# Side-chain replacements in a minibinder for a PRC-barrel protein

The target was a PRC-barrel domain-containing protein from Bacillota.

Target sequence: MRFVSLQCKDVVNAATGTKIGYVVDVEIDPLCRCIQAIIVERVSAFRLLCVFKGPPTFIIPIENIITIGEDVILVNIEC

Starting binder sequence: DEFLEALRILAARDPAAYRRALEAYERNRDGHFRVRVGGRRFYALQDDEGRVYVADPEGEASPEELDRLADIVTEAFDRLA

Backbone model:
């Protein structure tokens, strides 16, 4: 998969149906040579609620990813 | 730009790899990631051919380690589906 392709996908929480944001970082396990988690930066509307901290991010383990589609990454996280 | 600063360390160690990574950066300025591999932070860039370049902002990784990291990152993204 191309880096740009992953970066352009909308990350959506299946539990709420809301867009979380976009992938900005990944965690890789060098032993299995696989992505263990994606790091998602929230959209600006949620960022305003966290103004006293830096940009809010989510660490989403690979096991919480339901599907990686062409335009959307569907995740299951509990608020 | 933190990727360019980290890439300069490669310039002294492997000038050909530096030139290729610089050309890829100029073509794909939005196509780089921060990656964490084994708890250590690196930057990764992908060129038009899908080749991955890794830069160490700490300057501790050897050129040989950076090549192995590039292979690891490449494989990790290929397995993501």
């Amino acid at each position: 998969m191309r880096f740009v392709s992953l970066q352009c996908k909308d990350v959506v929480n299946a539990a709420t149906g809301t867009k979380i944001g976009y992938v900005v970082d990944v965690e890789i396990d060098p032993l299995c040579r696989c992505i263990q988690a994606i790091i998602v930066e929230r959209v600006s509307a949620f960022r305003l609620l966290c103004v006293f901290k830096g940009p809010p991010t989510f660490i989403i383990p690979i096991e919480n990813i339901i599907t990686i589609g062409e335009d959307v990454i569907l995740v299951n996280i509990e608020c | 730009d933190e990727f360019l600063e980290a890439l300069r360390i490669l310039a002294a160690r492997d000038p050909a790899a530096y030139r290729r990574a610089l050309e890829a950066y100029e073509r794909n300025r939005d196509g780089h990631f921060r990656v964490r591999v084994g708890g250590r932070r690196f930057y990764a860039l992908q060129d038009d051919e899908g080749r991955v370049y890794v830069a160490d902002p700490e300057g501790e990784a050897s050129p040989e380690e950076l090549d192995r990291l590039a292979d690891i990152v490449t494989e990790a993204f290929d397995r993501l589906a």

Every structure and every effect on binding described here was computed rather than measured.

## Trial 1: p.Phe33Asp and p.Phe77Met

Versus the starting design, the current lead, this pair was predicted to bind about equally well. Binder Asp33 gave up a broad aromatic footprint, keeping target Phe3 and hydrogen-bonding to target Gln7. Binder Met77 retained target Phe3 and Leu6 but lost Val26 and Ile35. Neither replacement was kept.

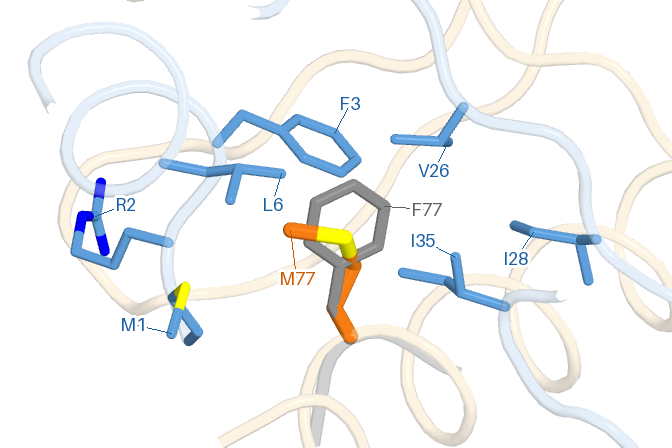
Binder p.Phe77Met, with the old side chain gray, the new one orange, and target residues including Phe3, Leu6 and Ile35 blue. These views use one predicted model apiece and draw its polar contacts as dashes; only those that persist from model to model count as bonds in the text.

## Trial 2: p.Arg34Glu and p.Asp71Ser

This pair was flagged as probably indistinguishable from the current lead in predicted binding. Binder Glu34 brought a negative charge near target Asp25, while binder Ser71 hydrogen-bonded to target Arg33. Repulsion and attraction may have cancelled, and the lead stood.

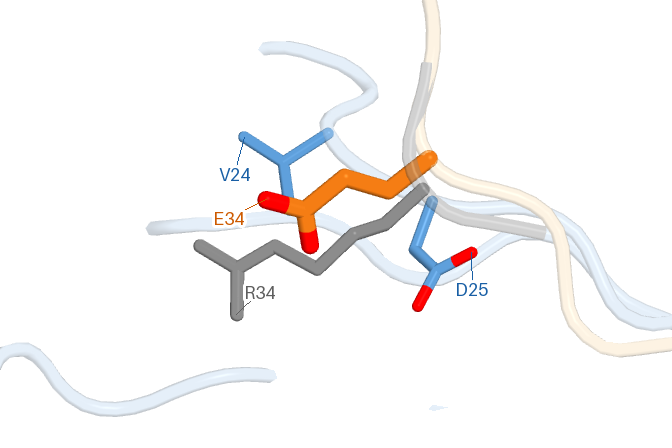
Binder p.Arg34Glu beside target Val24 and Asp25.

## Trial 3: p.Gly50Asn, p.Asp71Gly, p.Ala76Val and p.Leu80Lys

Four replacements were made, and the predicted outcome for binding was a decline. In the binder's third helix, Leu80 had rested against target Met1, Leu6, Ile35 and Ile68; lysine kept only Met1, plausibly because charge suits this nonpolar patch poorly. Binder Val76 also lost a backbone hydrogen bond to target Arg33. The set was dropped.

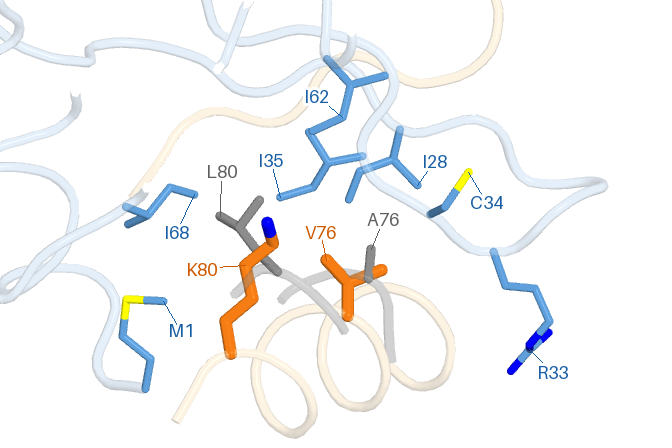
Binder p.Ala76Val and p.Leu80Lys with target Met1, Arg33, Ile35 and Ile68.

## Trial 4: p.Asp30Gln and p.Glu49Leu

This variant's computed binding was on par with that of the current lead, which stayed. Both binder loop positions remained peripheral, 30 grazing target Gln7 and 49 grazing target Arg2, which probably explains the indifference.

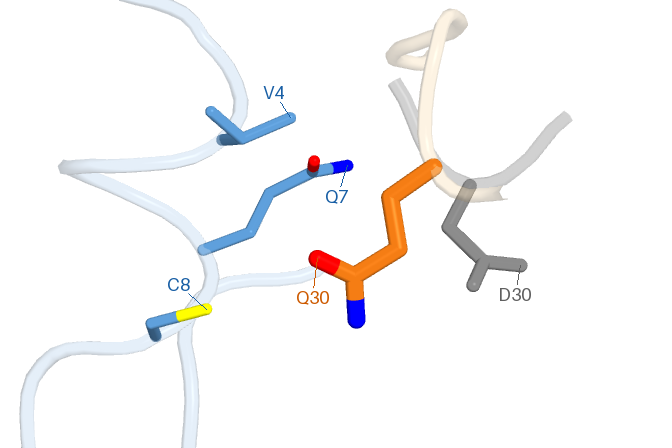
Binder p.Asp30Gln near target Val4, Gln7 and Cys8.

## Trial 5: p.Ala44Ile, p.Asp47Lys, p.Ile72Val and p.Glu75Ser

Versus the current lead, this set was predicted to bind worse and was discarded. Binder Ser75 traded a salt bridge with target Arg33 for a hydrogen bond, and the shorter Val72 lost target Pro30. Binder Lys47 lost its backbone hydrogen bond to target Arg2. Removing acids near these arginines may have hurt.

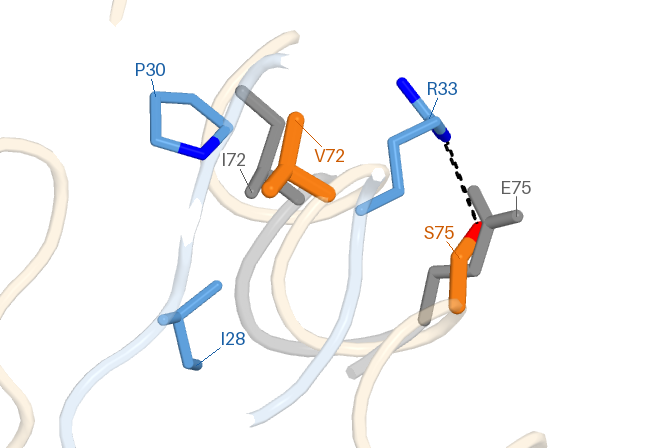
Binder p.Ile72Val and p.Glu75Ser with target Ile28, Pro30 and Arg33.

## Trial 6: p.Phe33Met, p.Val37Ile, p.Gln46Glu and p.Asp71Pro

The prediction flagged this set as probably tighter than the current lead. On the binder's second strand, Glu46 preserved glutamine's contacts and added a salt bridge to target Arg2. Flexible, nonpolar binder Met33 covered most of phenylalanine's footprint, Ile37 still met target Pro30, and Pro71 stayed marginal. The charge pair is an appealing explanation, though no replacement was tested alone. All four were carried forward.

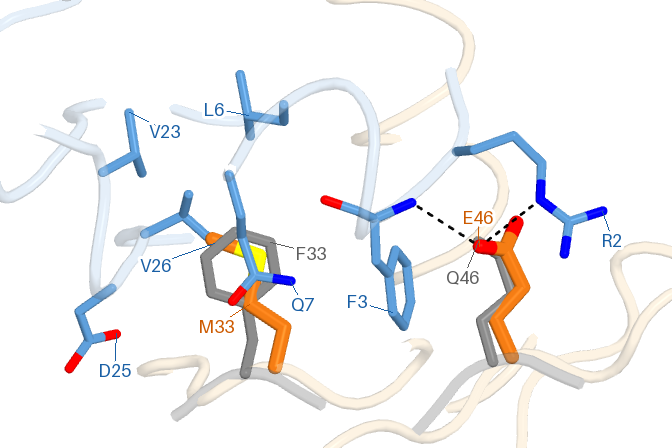
Binder p.Phe33Met and p.Gln46Glu with target Arg2, Phe3, Leu6 and Gln7.

## Trial 7: p.Asp30Glu, p.Ile37Val, p.Val52Ala and p.Ala76Leu

These changes to the new lead brought a predicted decline in binding and were dropped. Shortening binder Val52 largely withdrew it from target Phe3. Binder Leu76 reached more of the target, including Ile35, but its bulk may have shifted the interface: binder Glu46 lost its hydrogen bond to the target Phe3 backbone.

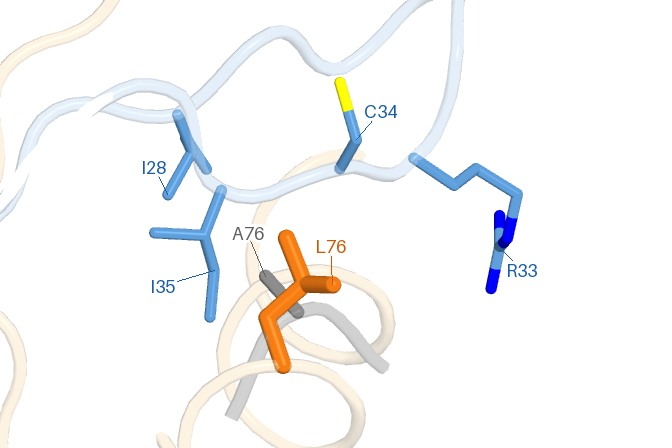
Binder p.Ala76Leu among target Ile28, Arg33, Cys34 and Ile35.

## Trial 8: p.Asp30Trp and p.Ile37Met

Modelled binding for this variant roughly matched that of the current lead, which was retained. Even tryptophan at binder position 30 only brushed target Val4. Binder Met37 exchanged target Pro30 for Ile28, apparently an even nonpolar trade.

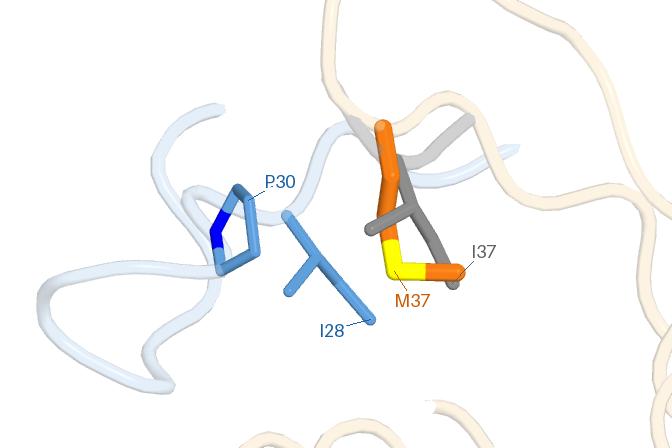
Binder p.Ile37Met with target Ile28 and Pro30.

## Trial 9: p.Met33Gln and p.Val52Gln

Versus the current lead, this pair was expected to bind worse and was set aside. Binder Gln33 gained hydrogen bonds to target Gln7 but lost target Leu6, Val23 and Asp25. Binder Gln52 still touched target Phe3, although a polar amide is probably a poorer partner for that ring than valine.

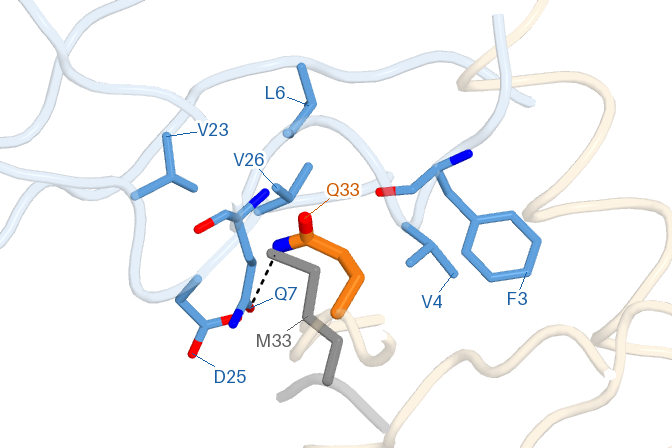
Binder p.Met33Gln with target Phe3, Leu6, Gln7 and Val23.

## Trial 10: p.Pro71Gln and p.Val73Leu

In predicted binding, this pair was probably indistinguishable from the current lead. Binder position 71 still only skimmed target Arg33. Binder Leu73 lost target Phe3 but kept hydrophobic contact with target Ile28, which seemingly sufficed. Neither was adopted.

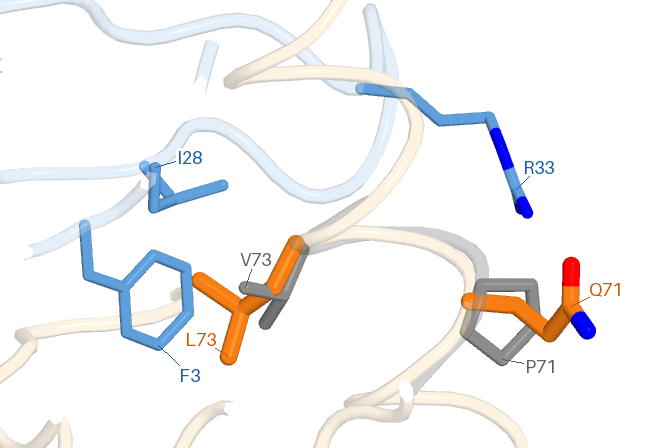
Binder p.Val73Leu and p.Pro71Gln with target Phe3, Ile28 and Arg33.

## Trial 11: p.Gly31Asn, p.Arg34Ser, p.Ile72Tyr and p.Ala76Lys

With these four replacements, the predicted outcome was a large decline in binding. Binder Lys76 put a long, charged side chain against target Ile28, Cys34 and Ile35 and beside positive Arg33, a likely mismatch. Binder Glu46 also lost its salt bridge to target Arg2. New hydrogen bonds from binder Asn31 and Ser34 did not rescue the set, which was discarded.

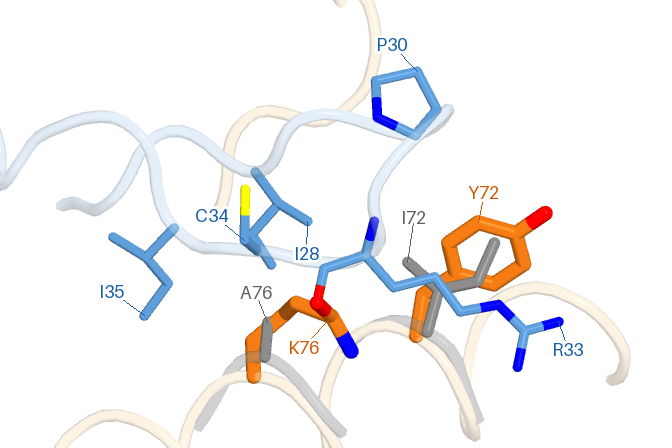
Binder p.Ala76Lys and p.Ile72Tyr with target Ile28, Pro30, Arg33 and Cys34.

## Trial 12: p.Met33His, p.Ile37Met, p.Asp48Trp and p.Val73Leu

This variant's computed binding was weaker than that of the current lead, which stood. Binder His33 lost target Gln7, Val23 and Asp25, while binder positions 47 and 48 lost backbone hydrogen bonds to target Arg2. Since Met37 and Leu73 had been tolerated in the binder earlier, suspicion fell on His33 and Trp48.

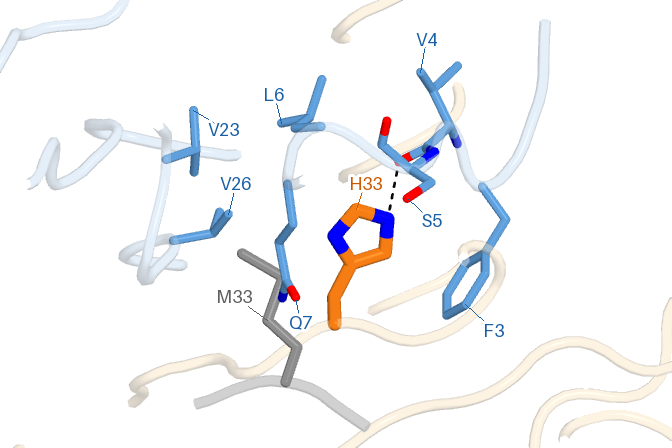
Binder p.Met33His with target Phe3, Val4, Ser5 and Leu6.

## Trial 13: p.His32Gln and p.Ala81Gln

Versus the current lead, this pair was predicted to bind better, and both were carried forward. Their own contacts did not explain why: binder Gln32 kept a backbone hydrogen bond to target Gln7, and Gln81 hardly reached target Met1. Nearby, binder Arg34 gained a backbone hydrogen bond with target Val26, perhaps reflecting better strand pairing.

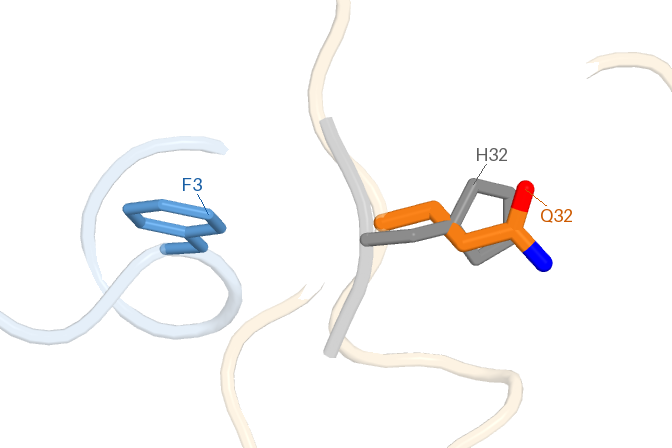
Binder p.His32Gln with target Phe3.

## Trial 14: p.Met33Lys, p.Val35Met, p.Pro71Tyr and p.Phe77Met

The prediction flagged this set as probably looser than the current lead, so it was dropped. Binder Lys33 lost target Asp25, binder Met35 exchanged target Ile28 for Phe3, and binder Met77 lost target Val26 and Ile35. The new backbone bond from binder Arg34 also vanished, suggesting disturbed strand pairing.

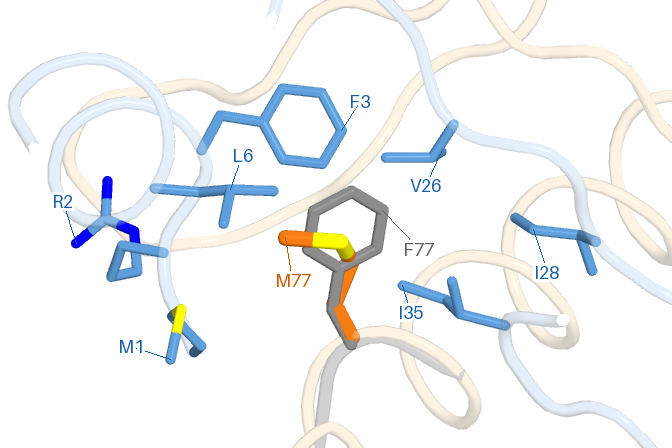
Binder p.Phe77Met with target Phe3, Leu6, Val26 and Ile35.

## Trial 15: p.Gly38Leu and p.Asp47Tyr

Two replacements were made, and predicted binding declined. Binder Leu38 touched target Pro30 but gave up a backbone hydrogen bond to target Ile28, which glycine's flexibility may have favored. Binder Tyr47 lost the backbone bond to target Arg2 and found no stable substitute. Neither was kept.

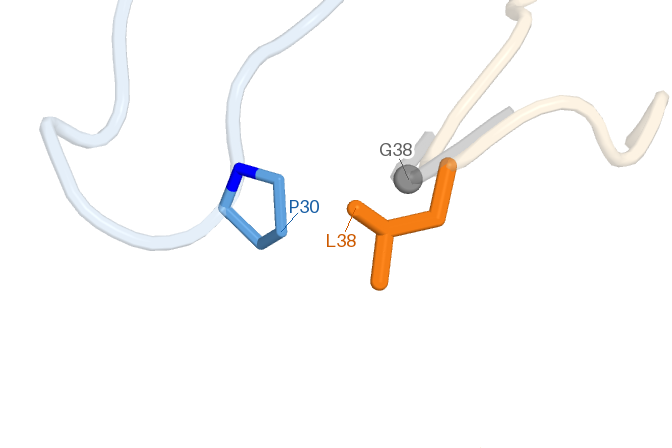
Binder p.Gly38Leu beside target Pro30.

## Trial 16: p.Asp30Ser, p.Met33Lys, p.Glu75Asp and p.Arg79Gln

Modelled binding for this variant was far weaker than that of the current lead, which remained. Binder Lys33 retained only target Phe3, and binder Gln79 lost arginine's hydrogen bond to the target Cys32 backbone. Binder Phe77 and Leu80 lost contacts with target Met1, suggesting a less settled helix end.

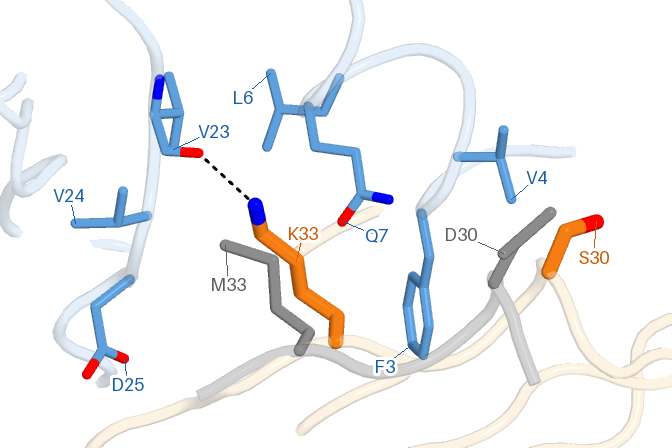
Binder p.Met33Lys and p.Asp30Ser with target Phe3, Val4, Gln7 and Asp25.

## Trial 17: p.Glu75Asp and p.Phe77Met

Versus the current lead, this pair was predicted to bind about equally well and was not adopted. Binder Asp75 preserved the salt bridge to target Arg33, and binder Met77 lay against target Met1, Phe3 and Leu6. These conservative replacements therefore probably did not drive the declines in trials 14 and 16.

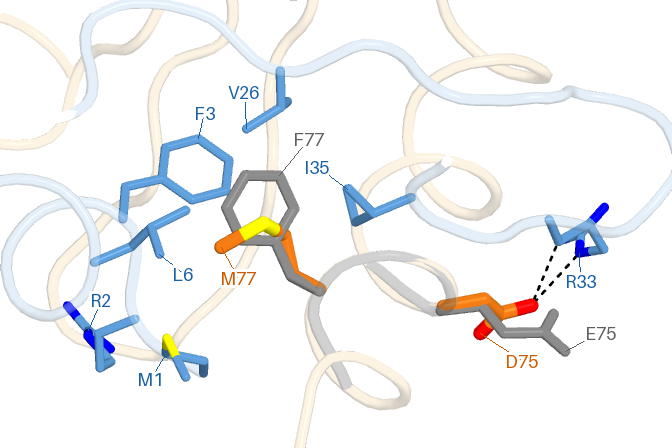
Binder p.Phe77Met and p.Glu75Asp with target Met1, Phe3, Leu6 and Arg33.

## What the predictions favor

The best design came from trial 13 and was predicted to bind far better than the start. It carried p.His32Gln, p.Phe33Met, p.Val37Ile, p.Gln46Glu, p.Asp71Pro and p.Ala81Gln.

Final binder sequence: DEFLEALRILAARDPAAYRRALEAYERNRDGQMRVRIGGRRFYALEDDEGRVYVADPEGEASPEELDRLAPIVTEAFDRLQ

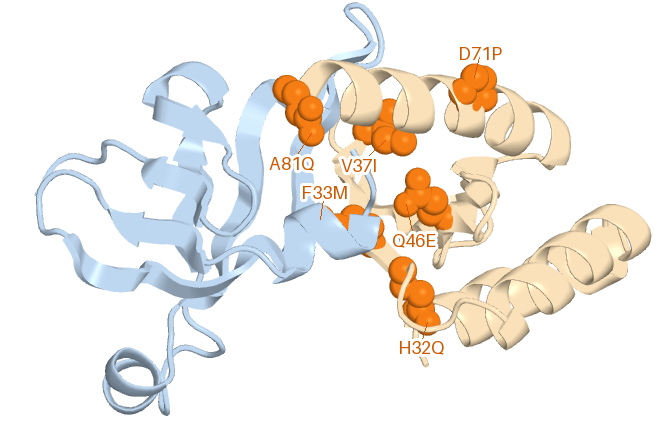
The final complex, with the target pale blue, the binder pale orange and side chains that differ from the start as orange spheres.

The predictions favor a binder strand whose backbone pairs with target Val26 and Ile28 through positions 34 and 36, followed by glycine at 38. They favor nonpolar binder side chains at 35, 37, 52, 72, 73, 77 and 80, covering the surface around target Phe3, Leu6, Ile28 and Pro30. Acids at binder 46 and 75 complement target Arg2 and Arg33, while binder Asp47, Asp48 and Arg79 appear worth keeping.

Methionine is the preferred choice at binder 33. Designs with glutamine, histidine or lysine there fared worse, but one with aspartate held level, so polarity alone is not the explanation. Binder positions 30, 49 and 71 appear permissive. The predictions argue against enlarging binder Ala76, placing lysine at 80, or making 52 smaller or polar, although each warning rests on replacements made in combination.